# Case Study: A Helical Minibinder on an Hpt Domain

The target is an Hpt domain-containing protein from an unclassified *Sphingomonas*.

Target sequence: MEDDFTRMLADRFRTRAASDYSGLLDALQANDLERVFALSHALSGTAGTLGFPEISKHAENLERAVDAGQTDVWQVAYPLVEALRALSCGTDGS

Starting minibinder: MPKRKVTEEDLERFKEIERRLESAGSVEELFEEARKAIRIAEKLEYKEDQAENIKAIINFKPTNIELVRKHLLNAVNVFIRNVEQKLKRQ

In silico complex, binder last:
Amino acid sequence: MEDDFTRMLADRFRTRAASDYSGLLDALQANDLERVFALSHALSGTAGTLGFPEISKHAENLERAVDAGQTDVWQVAYPLVEALRALSCGTDGS
Amino acid sequence: MPKRKVTEEDLERFKEIERRLESAGSVEELFEEARKAIRIAEKLEYKEDQAENIKAIINFKPTNIELVRKHLLNAVNVFIRNVEQKLKRQ
Repeated sequence: MEDDFTRMLADRFRTRAASDYSGLLDALQANDLERVFALSHALSGTAGTLGFPEISKHAENLERAVDAGQTDVWQVAYPLVEALRALSCGTDGS
Repeated sequence: MPKRKVTEEDLERFKEIERRLESAGSVEELFEEARKAIRIAEKLEYKEDQAENIKAIINFKPTNIELVRKHLLNAVNVFIRNVEQKLKRQ
């Protein structure tokens, strides 16, 4: 019964994973660090709330790197980008 | 039309909600506090995806108090961190 609740929350995150992936990738490619900061901050909170603590940690790491003034953030961003890609690809298995 | 900027009072209200979530004795009390958090957050100058997540939790009507408490605490902590960050930047 509570497995259904946990699954509902996870499905909710998975539903937006492709959009989050595309938005983050676009911001990184445009070197739009303000948008990278905003997306990583939102993902850190949302992923944690919906039951993805590892993604939340990756997003927090990226957020902190941008907040610290790093301009080459791709190395820190890769774990988050890959995790979102995996979720969006795993849900599109048609 | 822009929503209003965050204030120190918003931070204190979210922290009070967090304390009440920690001590709530029923799922109904947890939902009441979560609704308060939504009302505050929907007025503030930032994106509101988190309010929709909390609404989804309430609408599912879960009954396990500790599981509900855990997810709502995580959600309200997001509001607290959002307000803290904006207070530092504005």

Every statement about binding here, structures and outcomes alike, comes from computational prediction, not from measurement.

## 1. His71Arg/Ala75His/Gln85Ser

Scored the His71Arg/Ala75His/Gln85Ser mutant against the starting design; predicted effect: detrimental. The start remains the best design so far. All three positions lie on binder helix 4. His71 packs on target Phe5 and Leu9 and hydrogen-bonds to the Thr49 backbone; Arg71 keeps the bond but loses Phe5. His75 gains a hydrogen bond to Thr49, while Ser85 gives up Gln85's contacts with target Phe37 and His41. Serine is probably too short to replace glutamine there, though the edits were not separated.

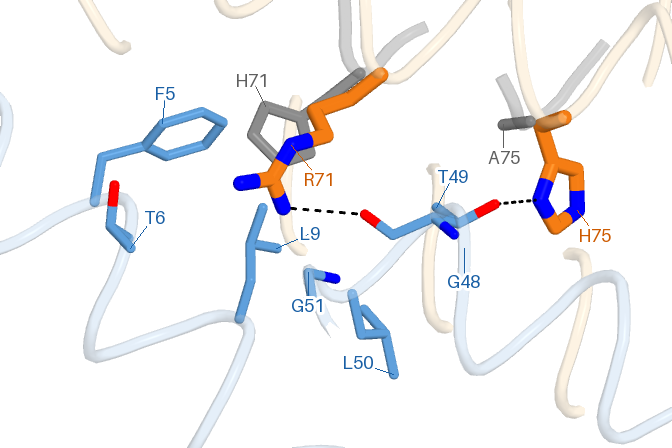
Close-up of His71Arg and Ala75His near target Phe5, Leu9 and Thr49, with the old side chains gray, the new ones orange and the target's residues blue. Dashes in these pictures mark polar contacts in a single prediction; the text goes by what most predictions agree on, which may be fewer bonds.

## 2. Asn74Ser/Arg81Lys/Asn82Asp

If Asn74Ser/Arg81Lys/Asn82Asp were made, predicted binding to the target would probably be improved. This mutant becomes the best design so far. On helix 4, Asn74 only grazes target Gly48 and Thr49, whereas Ser74 hydrogen-bonds to both the backbone and the side chain of Thr49. Lys81 loses a faint contact with target His41, and Asp82 gives up Asn82's hydrogen bond to the same histidine. A small polar side chain facing polar Thr49 is a plausible source of the gain, but the edits came together.

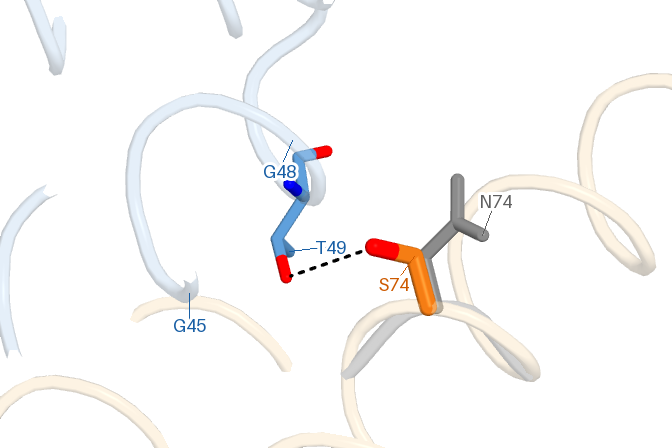
Close-up of Asn74Ser beside target Gly45, Gly48 and Thr49.

## 3. Asp49Glu/Gln85Leu/Lys88Arg

For binding to the target, Asp49Glu/Gln85Leu/Lys88Arg is predicted to be beneficial, and the mutant is carried forward as the best design so far. On helix 3, Glu49 preserves Asp49's salt bridge with target Arg16. On helix 4, Leu85 swaps Gln85's hydrogen bond to His41 for packing on both Phe37 and His41. Residue 88 has no steady contact before or after, and Ser74 loses its bond to the Thr49 side chain. Nonpolar leucine may simply suit aromatic Phe37 better than glutamine does.

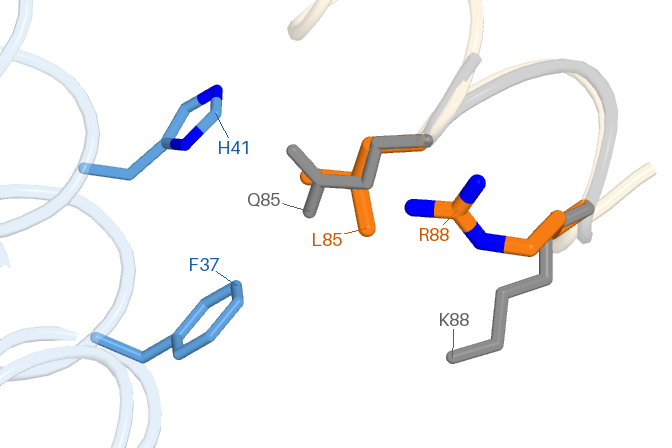
Close-up of Gln85Leu and Lys88Arg near target Phe37 and His41.

## 4. Glu49Gln/Arg89Lys

Glu49Gln/Arg89Lys is likely a setback, by prediction, and the best design so far stands. Glu49 on helix 3 holds target Arg16 through a salt bridge; Gln49 still packs on Arg16 and on Thr46, but carries no charge. Near the end of helix 4, Arg89 forms a salt bridge with target Glu34, which Lys89 does not keep, touching Phe37 only lightly. The loss of two charge pairs is a reasonable explanation, with the share of each unknown.

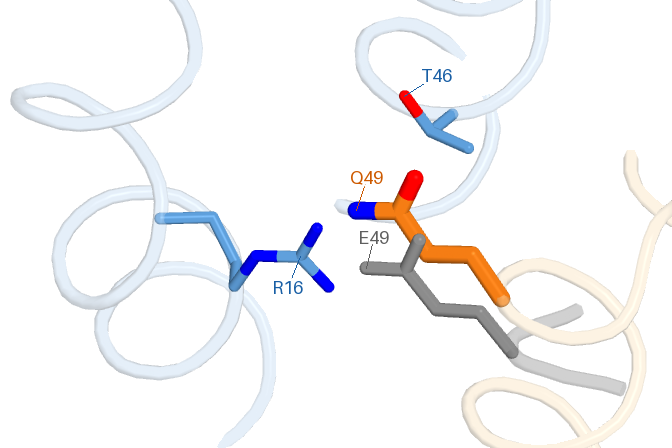
Close-up of Glu49Gln with target Arg16 and Thr46.

## 5. Gln50Asn/Glu52Asp/Phe60Leu

Scored the Gln50Asn/Glu52Asp/Phe60Leu mutant; predicted effect: detrimental. The best design so far is unchanged. All three edits fall on helix 3. Gln50 hydrogen-bonds to and packs on target Thr49, but the shorter Asn50 hardly reaches it. Asp52 gains a backbone hydrogen bond to Arg12. Phe60 packs on target Met1, Asp4, Phe5 and Met8; Leu60 keeps Phe5 and Met8, adds Leu9 and loses the others. Leucine's smaller, non-aromatic side chain may fill this site less well.

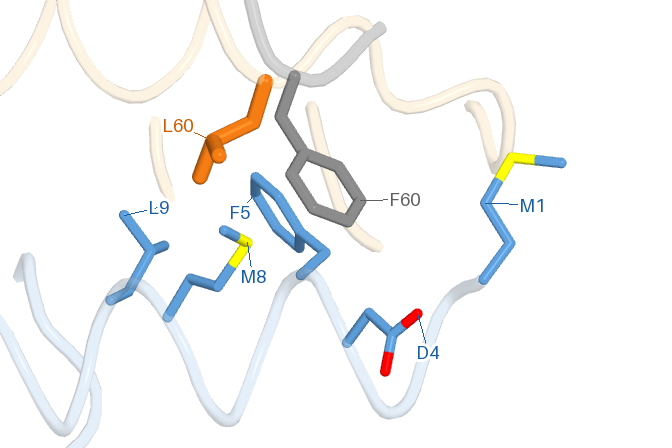
Close-up of Phe60Leu among target Met1, Asp4, Phe5, Met8 and Leu9.

## 6. Glu52Tyr/Phe60Asn/Lys81Leu

If Glu52Tyr/Phe60Asn/Lys81Leu were made, predicted binding would probably be badly compromised, so the edits are not kept. On helix 3, Tyr52 makes the same slight contact with target Arg12 as Glu52 did. Asn60 still packs on Phe5 and Met8 but loses Met1 and Asp4. On helix 4, residue 81 brushes His41 either way, and Ala75 gains contacts with Thr49. Polar asparagine in a largely nonpolar pocket is the likeliest culprit, though not an isolated one.

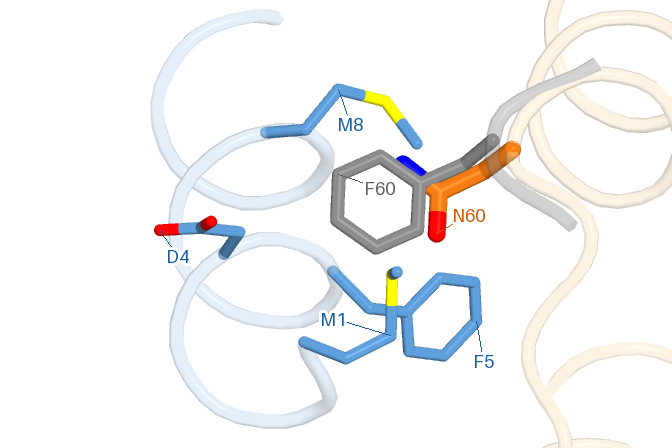
Close-up of Phe60Asn near target Met1, Asp4, Phe5 and Met8.

## 7. Glu49Tyr/Glu52Leu/Leu85Phe

For binding to the target, Glu49Tyr/Glu52Leu/Leu85Phe is predicted to be strongly detrimental; the best design so far stays in place. On helix 3, Tyr49 packs on target Arg16, Thr46 and Leu50 and hydrogen-bonds to the Arg12 backbone, yet the salt bridge with Arg16 is gone. Leu52 touches Arg12 as lightly as Glu52 did. On helix 4, Phe85 keeps Phe37 but loses His41, and Asp82's bond to His41 disappears. More contacts at residue 49 may not repay the lost charge.

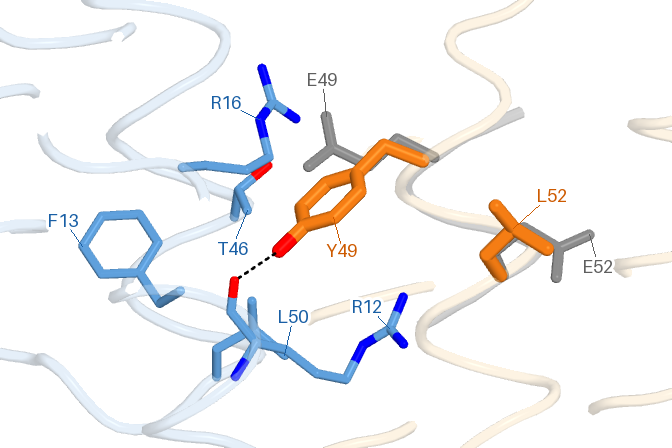
Close-up of Glu49Tyr and Glu52Leu near target Arg12, Arg16, Thr46 and Leu50.

## 8. Lys47Leu/Glu52Leu/Asn53Ser

Lys47Leu/Glu52Leu/Asn53Ser is likely a severe setback, by prediction, and is set aside. In the loop before helix 3, Leu47 loses Lys47's faint touch on target His41. Within the helix, Leu52 again merely grazes Arg12. Asn53 hydrogen-bonds to Arg12 and packs on Leu50, while Ser53 barely meets either. Serine's shorter side chain probably accounts for that local loss, but the size of the drop cannot be assigned to one edit.

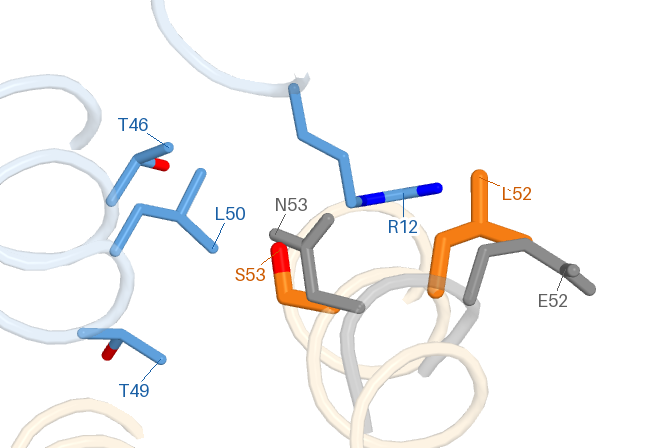
Close-up of Asn53Ser and Glu52Leu near target Arg12, Thr49 and Leu50.

## 9. Gln50Gly/Ala56Val/Ser74Asn

Scored the Gln50Gly/Ala56Val/Ser74Asn mutant; predicted effect: detrimental. The best design so far holds its place. On helix 3, Gly50 has no side chain with which to replace Gln50's contacts with target Thr49, a plausible cause of the loss. Val56 packs on Met8 and Arg12 just as Ala56 did. On helix 4, Asn74 turns from the backbone of Thr49 to that of Gly48, hydrogen-bonding and packing there.

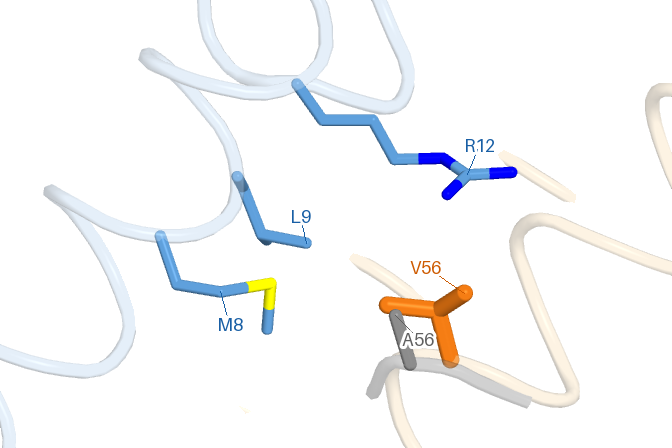
Close-up of Ala56Val with target Met8, Leu9 and Arg12.

## 10. Glu52Arg/Leu67Lys/Leu85Arg

If Glu52Arg/Leu67Lys/Leu85Arg were made, predicted binding would probably be about the same, and the best design so far is retained. On helix 3, Arg52 gains a backbone hydrogen bond to target Arg12 but places like charge close to it. On helix 4, Lys67 only skims Glu2, Asp3, Phe5 and Thr6, where Leu67 packed on Glu2 and Phe5. Arg85 keeps Phe37 but not His41. Lysine's charge may find some compensation near the acidic Glu2 and Asp3.

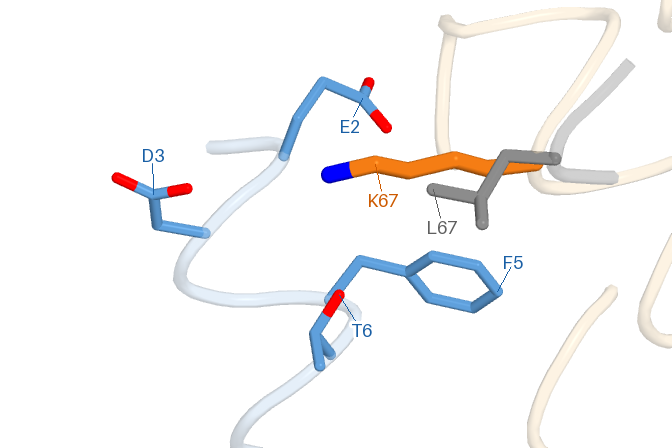
Close-up of Leu67Lys near target Glu2, Asp3, Phe5 and Thr6.

## 11. Leu67Ile/Leu85Tyr

For binding to the target, Leu67Ile/Leu85Tyr is predicted to be detrimental, so neither edit is carried forward. Both sit on helix 4. Ile67 packs on target Glu2 and Phe5 exactly as Leu67 did, while Tyr85 keeps Phe37 and drops His41. The contacts do not settle the matter: Arg85 also lost His41, without a clear penalty.

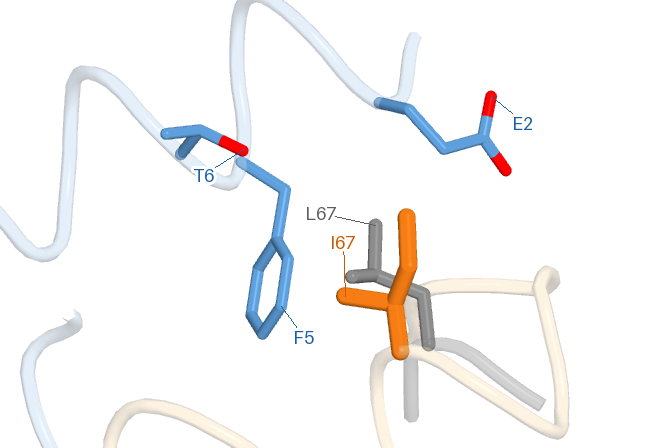
Close-up of Leu67Ile with target Glu2, Phe5 and Thr6.

## 12. Asn53Leu/Leu85Ile/Arg89Ala

Asn53Leu/Leu85Ile/Arg89Ala is likely a setback, by prediction, leaving the best design so far as it was. On helix 3, Leu53 packs on target Arg12, Thr46, Thr49 and Leu50, but cannot make Asn53's hydrogen bond to Arg12. On helix 4, Ile85 loses Phe37 and only grazes His41, and Ala89 ends the salt bridge with Glu34. Losing polar and charged partners may outweigh the added nonpolar contact.

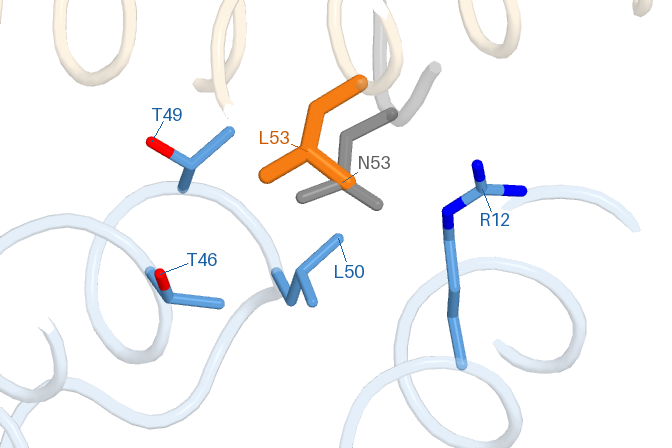
Close-up of Asn53Leu near target Arg12, Thr46, Thr49 and Leu50.

## 13. Ser23Ala/Ile65Leu/Val78Ala

Scored the Ser23Ala/Ile65Leu/Val78Ala mutant; predicted effect: beneficial. It becomes the best design so far. Residue 23 on helix 1 and residue 65 on helix 4 have no steady target contact in either version. Ala78, on helix 4, packs on target Gly45 as Val78 did. Nearby, Gln50 gains a hydrogen bond to the Gly45 backbone, and Ala75 gains packing and a backbone hydrogen bond at Thr49. Alanine's smaller size may ease the fit here.

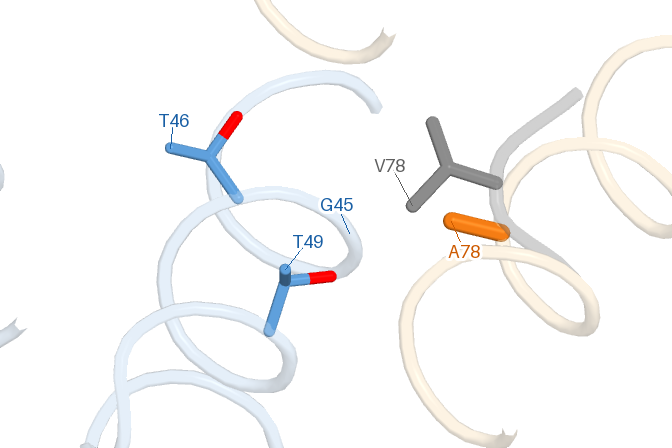
Close-up of Val78Ala near target Gly45, Thr46 and Thr49.

## 14. Ala56Tyr/Arg88Met/Arg89Tyr

If Ala56Tyr/Arg88Met/Arg89Tyr were made, predicted binding would probably be compromised; the best design so far is kept. On helix 3, Tyr56 packs on the same target Met8 and Arg12 as Ala56. On helix 4, Arg88 now forms a salt bridge with Asp67, which uncharged Met88 cannot. Tyr89 leaves Phe37 and hydrogen-bonds to Asp67 instead. That bond may be a poor substitute for the lost charge pair.

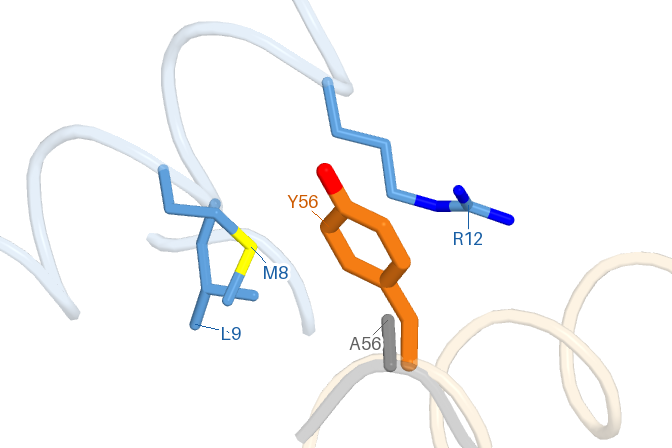
Close-up of Ala56Tyr with target Met8, Leu9 and Arg12.

## 15. Glu52Trp/Leu67Phe/Arg89Leu

For binding to the target, Glu52Trp/Leu67Phe/Arg89Leu is predicted to be strongly detrimental, and the best design so far remains. Before the edits, Glu52 on helix 3 brushes target Arg12, while on helix 4 Leu67 packs on Glu2 and Phe5 and Arg89 on Phe37. Afterward the model gives no placement reliable enough to read contacts from. Bulky aromatics at 52 and 67 may fit poorly, but nothing isolates them.

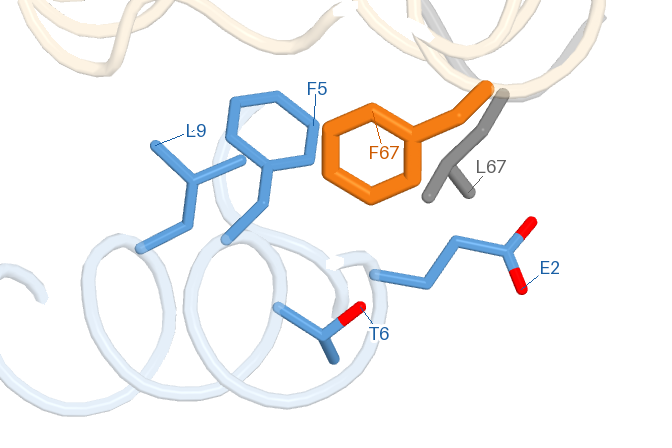
Close-up of Leu67Phe, laid onto the earlier design's pose, near target Glu2, Phe5, Thr6 and Leu9.

## 16. Phe14Leu/Glu48Ser

Phe14Leu/Glu48Ser is likely an improvement, by prediction, and the mutant becomes the best design so far. Neither residue 14 on helix 1 nor residue 48 in the loop before helix 3 steadily touches the target, before or after. Elsewhere, Glu49 gains a hydrogen bond to target Thr46, and Glu52 and Ser74 gain backbone hydrogen bonds to Arg12 and Thr49. Gln50 loses its bonds to Gly45 and Thr49. The contacts do not show how such distant edits produce the gain.

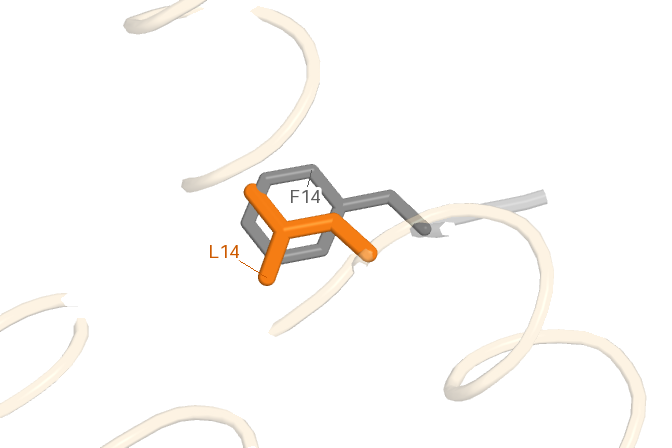
Close-up of Phe14Leu, with no target residue close enough to be drawn.

## The best design overall

The Phe14Leu/Glu48Ser mutant, with all the edits carried forward before it, is the best overall, and is predicted to bind far better than the start.

Final sequence: MPKRKVTEEDLERLKEIERRLEAAGSVEELFEEARKAIRIAEKLEYKSEQAENIKAIINFKPTNLELVRKHLLSAVNAFIKDVELKLRRQ

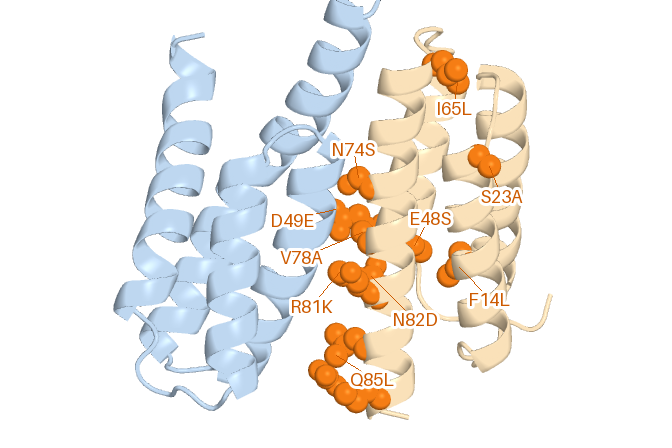
The whole final complex, with the target pale blue, the binder pale orange and the side chains that differ from the start shown as orange spheres.

## What this target wants from a binder

The predictions favor a two-helix interface. On helix 3, an acid at 49 answers target Arg16; neutral Gln and Tyr appeared only in weaker mutants. Asn53 suits Arg12, and Phe60 suits the pocket around Phe5 and Met8, where Leu and Asn accompanied losses. Small Ala56 is the safe choice, though larger residues there were never tested alone.

On helix 4, small residues serve best near Gly45 and Thr49: Ser74, which can hydrogen-bond, and Ala78. Leu85 suits Phe37 and His41, although Arg85 came through without clear cost. Leu67 packs on Phe5, yet Lys67 was also tolerated in company. Arg88 can pair with Asp67, and replacing Arg89 coincided with losses every time.

What to avoid, with the doubt that combined edits leave, is removing charge opposite Arg16 or Asp67, putting a polar side chain at 60, or placing Leu or a large aromatic at 52. Finally, residues far from the target deserve attention too: the last gain came from two of them, for reasons the contacts leave open.